# Nanobody variants against the strands and loops of Gar1

The binder covers a surface of β-strands and adjoining loops on Gar1, an H/ACA RNA-protein complex protein from Nitrososphaerota. This surface mixes hydrophobic side chains with polar and charged ones. The binder is a 124-residue nanobody, whose framework supports three variable loops, CDR1 to CDR3.

Target sequence: MTCMSSARRRLKRLGKVRGIVERSLILEGEMIPELGEKVYDSKMSEVGRVLSVFGPTNRFFIEVSLSRDARYEEGTPLYILEEKRGRRDTRRSSR

Starting nanobody: AVQLQASGGGFVQPGGSLRLSCAASGFTVDDAYMGWFRQAPGKEREFVSYIYRISSFTYYEDSVKGRFTISRDNSKNTVYLQMNSLRAEDTATYYCAADIPRSSNTELQTELYWGQGTQVTVSS

Folding the sequences together gives this model.
Amino acid sequence: MTCMSSARRRLKRLGKVRGIVERSLILEGEMIPELGEKVYDSKMSEVGRVLSVFGPTNRFFIEVSLSRDARYEEGTPLYILEEKRGRRDTRRSSR
Amino acid sequence: AVQLQASGGGFVQPGGSLRLSCAASGFTVDDAYMGWFRQAPGKEREFVSYIYRISSFTYYEDSVKGRFTISRDNSKNTVYLQMNSLRAEDTATYYCAADIPRSSNTELQTELYWGQGTQVTVSS
């Protein structure tokens, strides 16, 4: 069966918590996300969304706008869900 | 036009202190993520400290934590780096950086700007 699914998702490390300011978490970044991307903890619980990315590409930080009252200790990894792309996606993204 | 003018570098003995200043124009420093970076000859530019755009939240590279303090004076539109207990390995050109957010609805797109460096030399 040619699976049309692009639903294979896995947690990809986004960064580590370095602090909290008002309703935002500040992460030390490990990959550059898209703005507005949903952010998850290791239990697949949604924490918030990427509000901004700042700093140069070799040492950058990520501000995550919290969607709930969540607390994480410094160093806690947070994640994004990344869709694993197949051959079908390659054909469809051609222009 | 965005400008960042770093100053306050100089020659100092180990254990000494210096205060760097980064005077900004073209934006307000409390609306941006402000930071200090440094670069020694033959090395990549490395992170020193950031101060968050809204509050007094600060973050430091481990080797300077407890010795360096970043601060902001909104009335002078200036960011400072107080450097205490200086060591030979702190010798570098220090650069002020600003990541300036631009509102685009519900997200903060940022643009990174660099000032010219100011030299700090720590030697006996």
């Amino acid at each position: 069966m040619t699976c049309m699914s692009s639903a294979r998702r896995r947690l990809k490390r986004l960064g580590k918590v370095r602090g909290i300011v008002e309703r935002s978490l500040i992460l030390e970044g490990e990959m550059i996300p898209e703005l507005g991307e949903k952010v998850y903890d290791s239990k697949m619980s949604e924490v918030g969304r990427v509000l901004s990315v700042f700093g140069p590409t070799n040492r950058f930080f990520i501000e995550v706008s919290l969607s709930r009252d969540a607390r994480y200790e410094e160093g806690t990894p947070l994640y994004i869900l990344e869709e694993k792309r197949g051959r079908r996606d390659t054909r469809r993204s051609s222009r | 036009a965005v400008q960042l003018q770093a100053s306050g570098g100089g020659f100092v003995q180990p254990g000494g202190s210096l205060r760097l200043s980064c005077a900004a124009s073209g934006f307000t420093v409390d609306d941006a993520y402000m930071g200090w970076f440094r670069q020694a000859p033959g090395k990549e530019r490395e992170f020193v400290s950031y101060i968050y755009r809204i509050s007094s939240f600060t973050y430091y590279e481990d080797s300077v934590k407890g010795r360096f303090t970043i601060s902001r004076d909104n009335s002078k539109n200036t960011v400072y780096l107080q450097m205490n207990s200086l060591r030979a390995e702190d010798t570098a050109t220090y650069y002020c950086a600003a990541d300036i957010p631009r509102s685009s609805n519900t997200e903060l797109q940022t643009e990174l700007y660099w000032g010219q460096g100011t030299q700090v030399t720590v030697s006996s």

All structures are computed, and each effect comes from comparing predicted interfaces, not from measurement. Numbering runs sequentially along each chain and follows no antibody scheme. Every mutation is in the nanobody and is judged against the baseline, the best design so far.

## 1. Y33F

In your opinion, does Y33F in CDR1 push predicted affinity up or down?

Result: Down, by a large margin. Y33 rests against target F54 and hydrogen-bonds to target S52 and E63. Phenylalanine packs against the target's F54 and S52 but cannot form these bonds. Since only the hydroxyl is removed, its hydrogen bonds probably account for the loss.

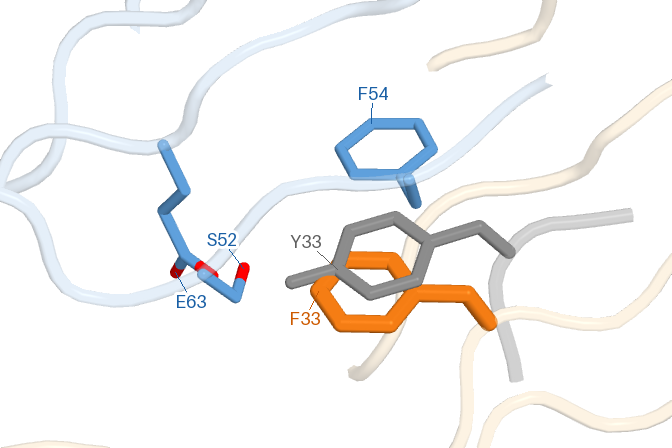
Y33F, with the old side chain in gray, the new one in orange, and target S52, F54 and E63 in blue. Each close-up shows one of several predicted models, with close polar atoms joined by dashes; the text goes by what most predictions agree on, which may be fewer bonds.

## 2. Q109L

Does Q109L in CDR3 improve predicted binding, or is it a liability?

Result: It's a serious liability. Q109 only grazes target L35, yet the leucine variant cannot be placed reliably on Gar1. So slight a contact does not explain so large an effect.

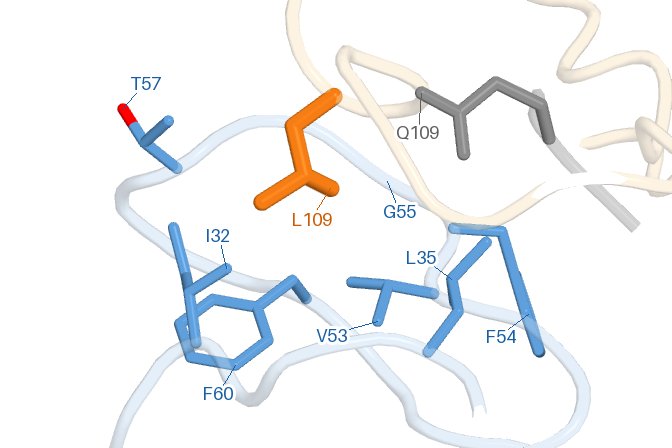
Q109L, laid onto the baseline pose, near target I32, L35, V53 and F54.

## 3. L112D

Is L112D in CDR3 expected to be affinity-enhancing or affinity-reducing?

Result: Expected to be strongly reducing. L112 lies against the ring of P56, in a target loop. Aspartate is shorter and charged, likely a poor partner for that nonpolar ring, and the variant's binding position becomes uncertain.

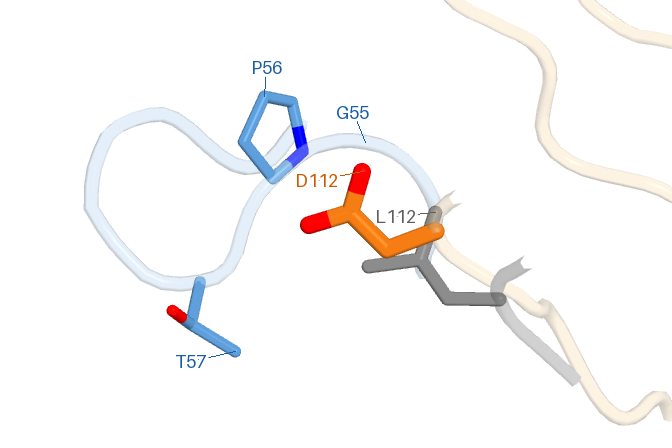
L112D beside target G55, P56 and T57.

## 4. Y52F

Would you say Y52F in CDR2 moves modelled affinity up or down?

Result: Up, and this variant becomes the baseline. Y52 touches target V21, I26 and E63, hydrogen-bonding to the last. F52 gives up that bond and settles against target I26 and F54. These hydrophobic neighbours seem to suit a plain ring better than one carrying a hydroxyl.

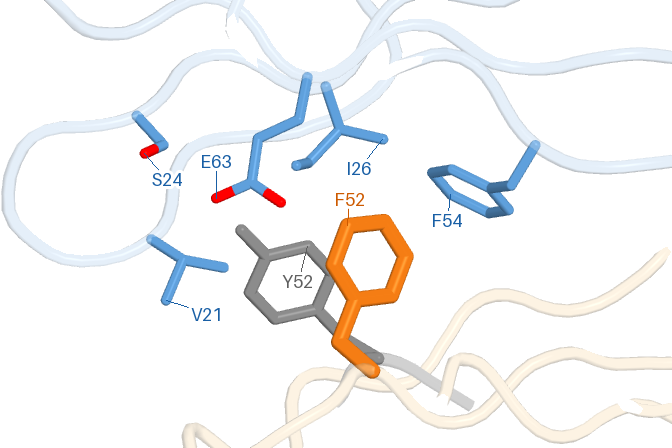
Y52F among target V21, S24, I26, F54 and E63.

## 5. Y33H

Is Y33H in CDR1 a help to predicted binding, or a liability?

Result: A major liability. In the baseline, Y33 hydrogen-bonds to target S52 and E63 and packs against target S52 and F54. With histidine, no dependable arrangement of the complex emerges. Its smaller ring can form hydrogen bonds, but probably cannot reach where the tyrosine hydroxyl sits.

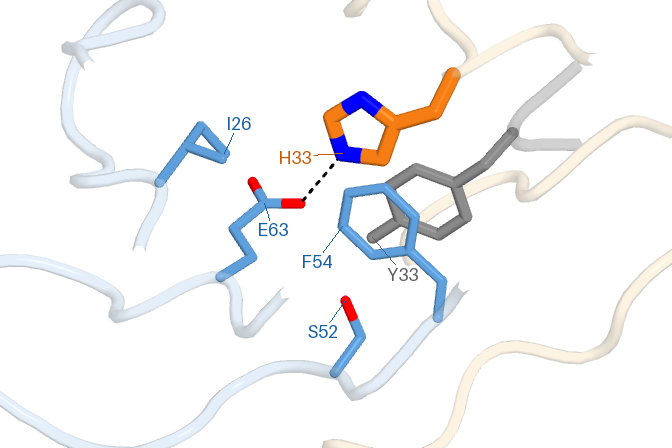
Y33H with target I26, S52, F54 and E63.

## 6. Q109Y

Should we expect Q109Y in CDR3 to enhance affinity or reduce it?

Result: Expect a large reduction. Q109 has no consistent partner on the target in this baseline, and the tyrosine variant's placement is unreliable. Contacts offer no explanation, although glutamine might help CDR3 hold its shape.

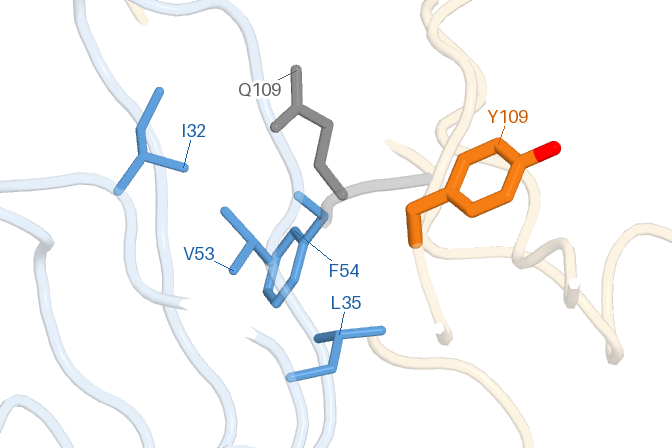
Q109Y, laid onto the baseline pose, near target I32, L35, V53 and F54.

## 7. L108R

Which way do you think L108R in CDR3 pushes predicted affinity?

Result: Down. L108 just brushes target L35 in this baseline, whereas R108 packs against target L51 and forms a backbone-to-backbone hydrogen bond with it. Elsewhere, binder R45 gains a backbone hydrogen bond to target N58, and binder Y33 stops packing against target S52. The cost of putting a charge beside a hydrophobic residue may outweigh the added bonds.

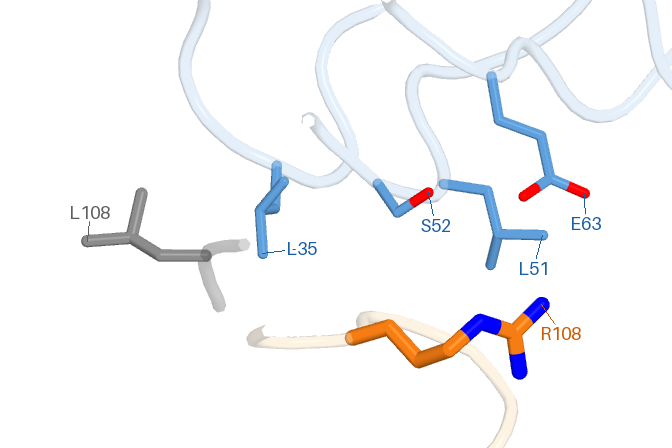
L108R, with the baseline binder laid onto the new pose, near target L35, L51, S52 and E63.

## 8. L108F

Does L108F in CDR3 improve modelled binding, or is it a liability?

Result: Neither; it's about neutral, and leucine stays. In place of leucine's light touch on target L35, F108 makes a backbone hydrogen bond with target L51 and lies against target L51 and S52. Binder Y33 again loses its packing on target S52. Arginine makes the same backbone bond and fares worse, which suggests a preference for nonpolar side chains here.

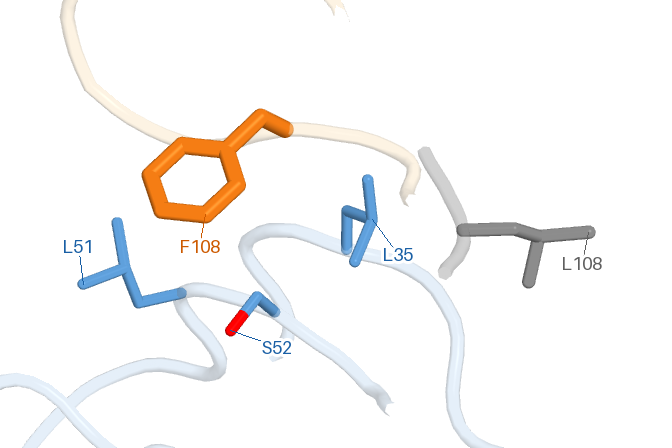
L108F, with the baseline binder laid onto the new pose, near target L35, L51 and S52.

## 9. Y50H

Is Y50H in CDR2 expected to strengthen or weaken affinity?

Result: Expected to weaken it greatly. Y50 spreads across target F54, G55 and F61, and the histidine variant has no well-defined position on Gar1. A smaller, more polar ring probably covers this aromatic patch poorly.

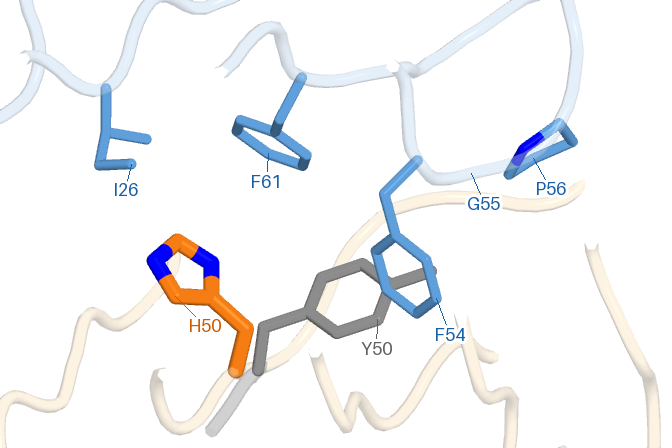
Y50H with target I26, F54, G55, P56 and F61.

## 10. Y50L

What is your guess for Y50L in CDR2: does computed affinity go up or down?

Result: Far down. Replacing the ring that covers target F54, G55 and F61 again leaves the complex uncertain. Leucine is hydrophobic, so that property alone appears insufficient, and tyrosine's size, flat shape or hydroxyl may be needed.

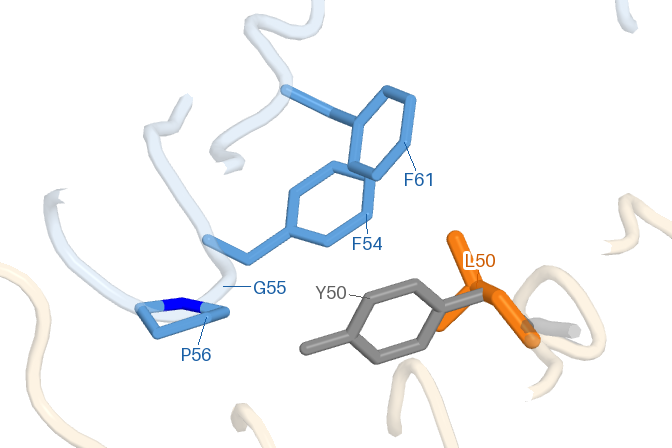
Y50L with target F54, G55, P56 and F61.

## 11. Y33N

Does Y33N in CDR1 benefit predicted binding, or harm it?

Result: It harms it severely. Y33 links target S52, E63 and F54, while the asparagine variant yields no trustworthy pose. An amide can hydrogen-bond, but it is probably too short to bridge these partners, and it has no ring to pack with.

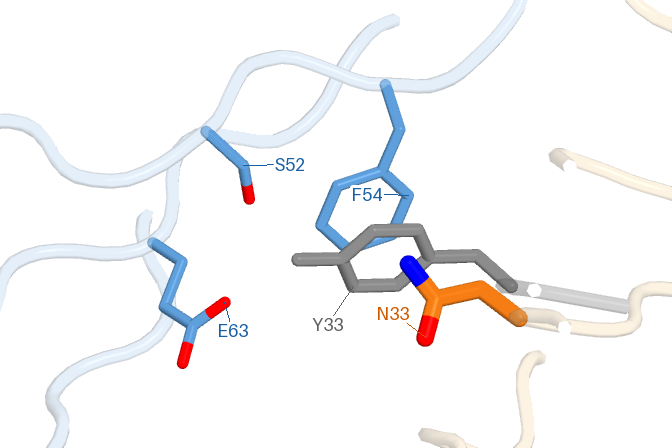
Y33N beside target S52, F54 and E63.

## 12. Y59F

Is Y59F in CDR2 expected to be affinity-enhancing or affinity-reducing?

Result: Expected to be enhancing, so Y59F joins Y52F in the baseline. Y59 hydrogen-bonds to target R18 and packs against target R18 and F61. F59 loses the bond, keeps the packing and also reaches target I26 and F54. Binder F52 now touches target S24, and binder Y60 gains a backbone hydrogen bond to target R18. Removing the hydroxyl apparently lets the ring settle into the hydrophobic patch while the arginine finds another partner.

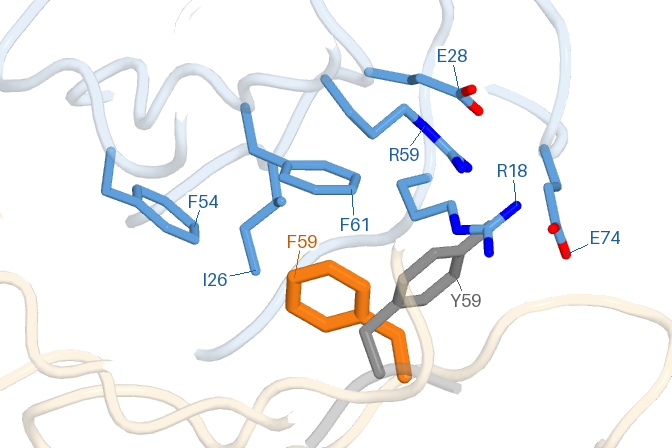
Y59F among target R18, I26, E28, F54 and F61.

## 13. Y33H

With F59 in the binder, do you think Y33H sends predicted affinity up or down?

Result: Sharply down, as before. Y33 still bonds to target S52 and E63 and leans on target F54, and the histidine variant again cannot be positioned with confidence. The gain in CDR2 does not seem to make this CDR1 tyrosine dispensable.

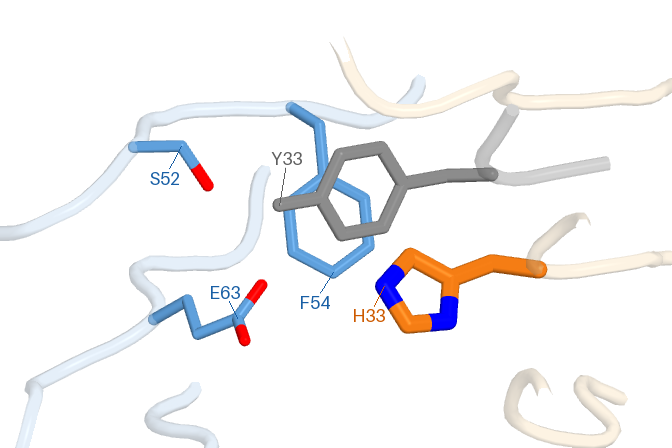
Y33H beside target S52, F54 and E63.

## 14. D99G

Does D99G in CDR3 improve computed binding, or is it a liability?

Result: It's a large liability. D99 packs against target F54 and hydrogen-bonds to the backbone of target G55. Glycine has no side chain for either job, and the variant's pose is in doubt. Added flexibility at the base of CDR3 may contribute too.

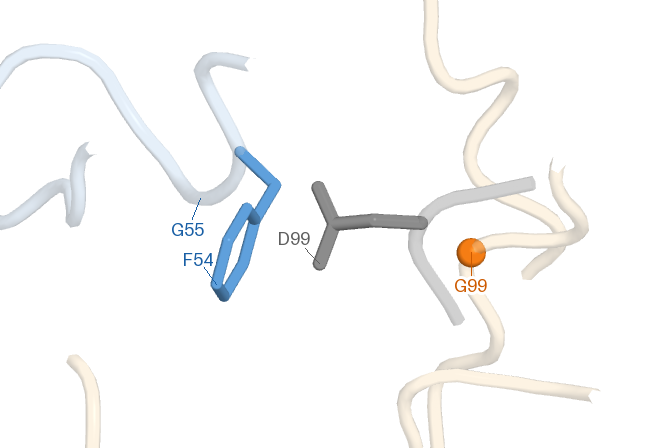
D99G beside target F54 and G55.

## 15. L112D

On the present baseline, should L112D in CDR3 be expected to enhance or reduce affinity?

Result: Expected to reduce it greatly once more. L112 still sits against target P56, and aspartate again leaves the nanobody without a reliable placement. The repeat supports the idea that this proline favors a hydrophobic neighbour.

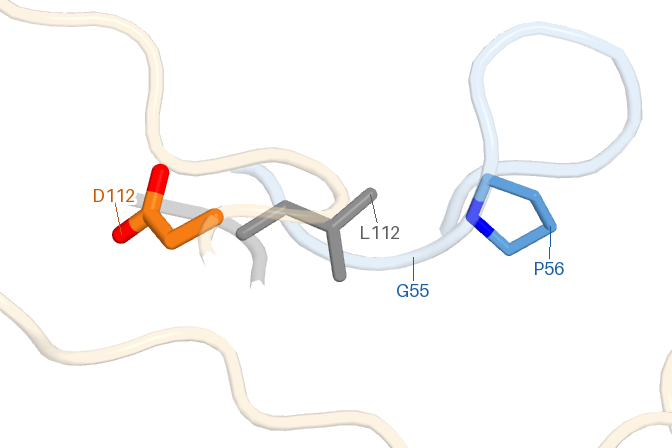
L112D beside target G55 and P56.

## 16. F59L

In your view, does F59L in CDR2 shift modelled affinity up or down?

Result: Neither direction, it seems, and phenylalanine stays. F59 contacts target R18, I26, F54 and F61, of which leucine keeps I26 and F61. Binder F52 loses target V21 and S24, and binder R53 loses its salt bridge to target E63, while binder L108 gains target S52. The contacts do not explain why these losses cost so little, though hydrophobic cover of target I26 and F61 may be this position's main job.

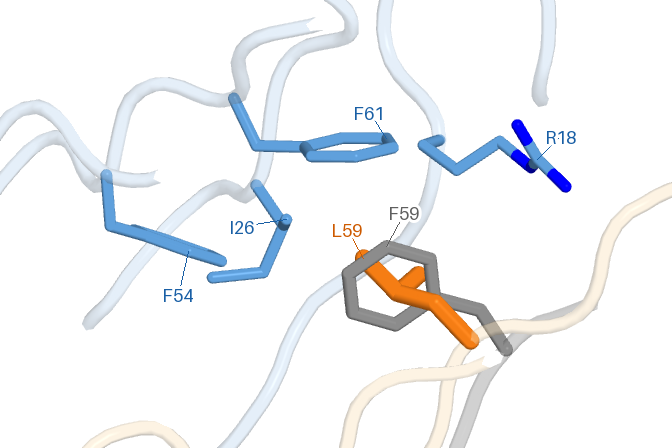
F59L among target R18, I26, F54 and F61.

## 17. L112E

Is L112E in CDR3 an asset to predicted binding, or a liability?

Result: A heavy liability. Where leucine packs against target P56, glutamate only skims target G55 and P56. A new contact between binder L108 and target S52 does not compensate. Glutamate is longer than aspartate yet also fares badly, pointing to charge or lost hydrophobic packing more than reach.

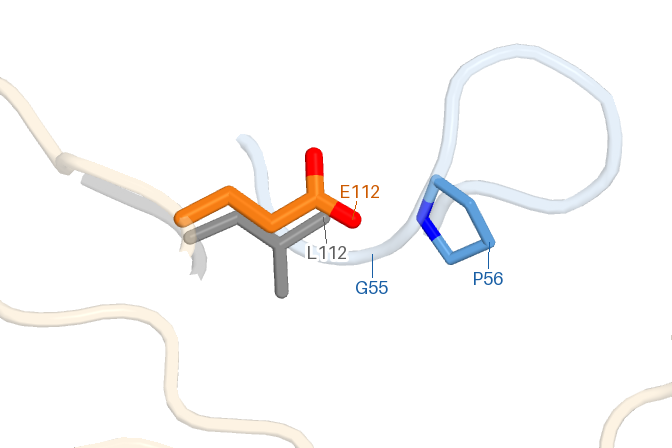
L112E beside target G55 and P56.

## 18. R53T

Is R53T in CDR2 expected to raise affinity or lower it?

Result: Expected to lower it a great deal. R53 forms a salt bridge with target E63, whereas threonine makes no lasting contact. Binder D62 gains a salt bridge to target R18 but also approaches the like-charged target E74. Binder F52 loses target S24, and binder L108 shifts its packing from target L51 to S52. The lost bridge may contribute, but F59L loses it at little cost, so the wider rearrangement probably matters as well.

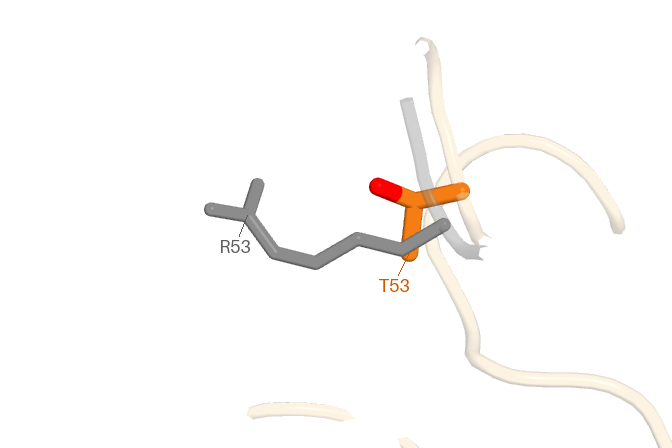
R53T, with the baseline binder laid onto the new pose and no target residue near enough to draw.

## 19. N105G

Would you guess that N105G in CDR3 pushes predicted affinity up or down?

Result: Up, and the mutation is carried forward. N105 has no stable contact with Gar1, and G105 only grazes target L51, so contacts do not account for the gain. Glycine allows backbone angles that other residues resist, which might ease the fit of CDR3.

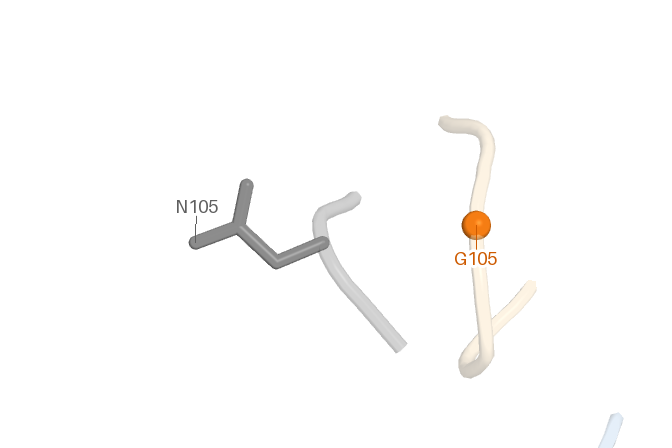
N105G, with the baseline binder laid onto the new pose and no target residue near enough to draw.

## The resulting design

The best design carries Y52F, Y59F and N105G. Its predicted binding is far better than that of the starting nanobody, and its interface is modelled with confidence.

Final sequence: AVQLQASGGGFVQPGGSLRLSCAASGFTVDDAYMGWFRQAPGKEREFVSYIFRISSFTFYEDSVKGRFTISRDNSKNTVYLQMNSLRAEDTATYYCAADIPRSSGTELQTELYWGQGTQVTVSS

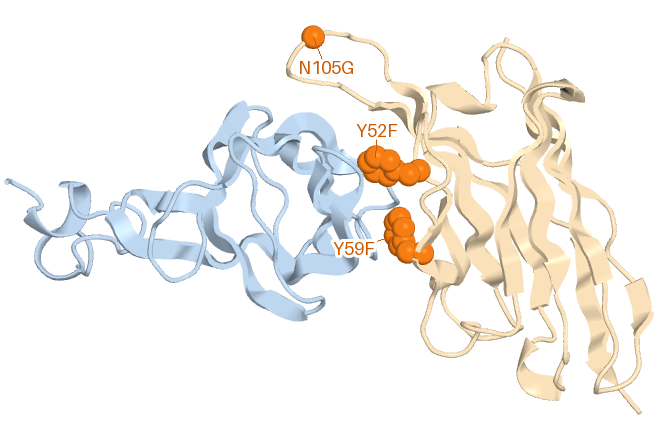
The whole complex, with Gar1 in pale blue, the nanobody in pale orange, and Y52F, Y59F and N105G as orange spheres.

## What Gar1 wants from a binder

The predictions favor hydrophobic cover over the target's strand residues V21, I26, F54 and F61, supplied largely by binder F47, Y50, F52, F57 and F59. At binder positions 52 and 59, phenylalanine is preferred to tyrosine, and leucine serves about as well at 59. Binder position 50 favors tyrosine over histidine or leucine; in the final model it also hydrogen-bonds to the backbone of target G55.

Beside that patch, the predictions favor well-placed polar groups: binder Y33 for target S52 and E63, binder R53 near target E63, and binder D99 for the backbone of target G55. The same tyrosine-to-phenylalanine swap that helps twice in CDR2 is very costly at binder position 33, so each hydroxyl has to be judged by its surroundings.

Target P56 is covered by binder F37, L112 and W114, and leucine is strongly favored over acidic residues at 112. Along the target strand bearing L51 and V53, binder L108 and T110 hydrogen-bond to the backbone, with leucine or phenylalanine suiting position 108. CDR3 also does best with glycine at 105 and glutamine at 109, although neither makes much contact.

The predictions argue against losing the hydroxyl at binder position 33, shortening the side chains at 50, 53 or 99, placing arginine at 108 or a negative charge at 112, and putting a bulky hydrophobic residue at 109.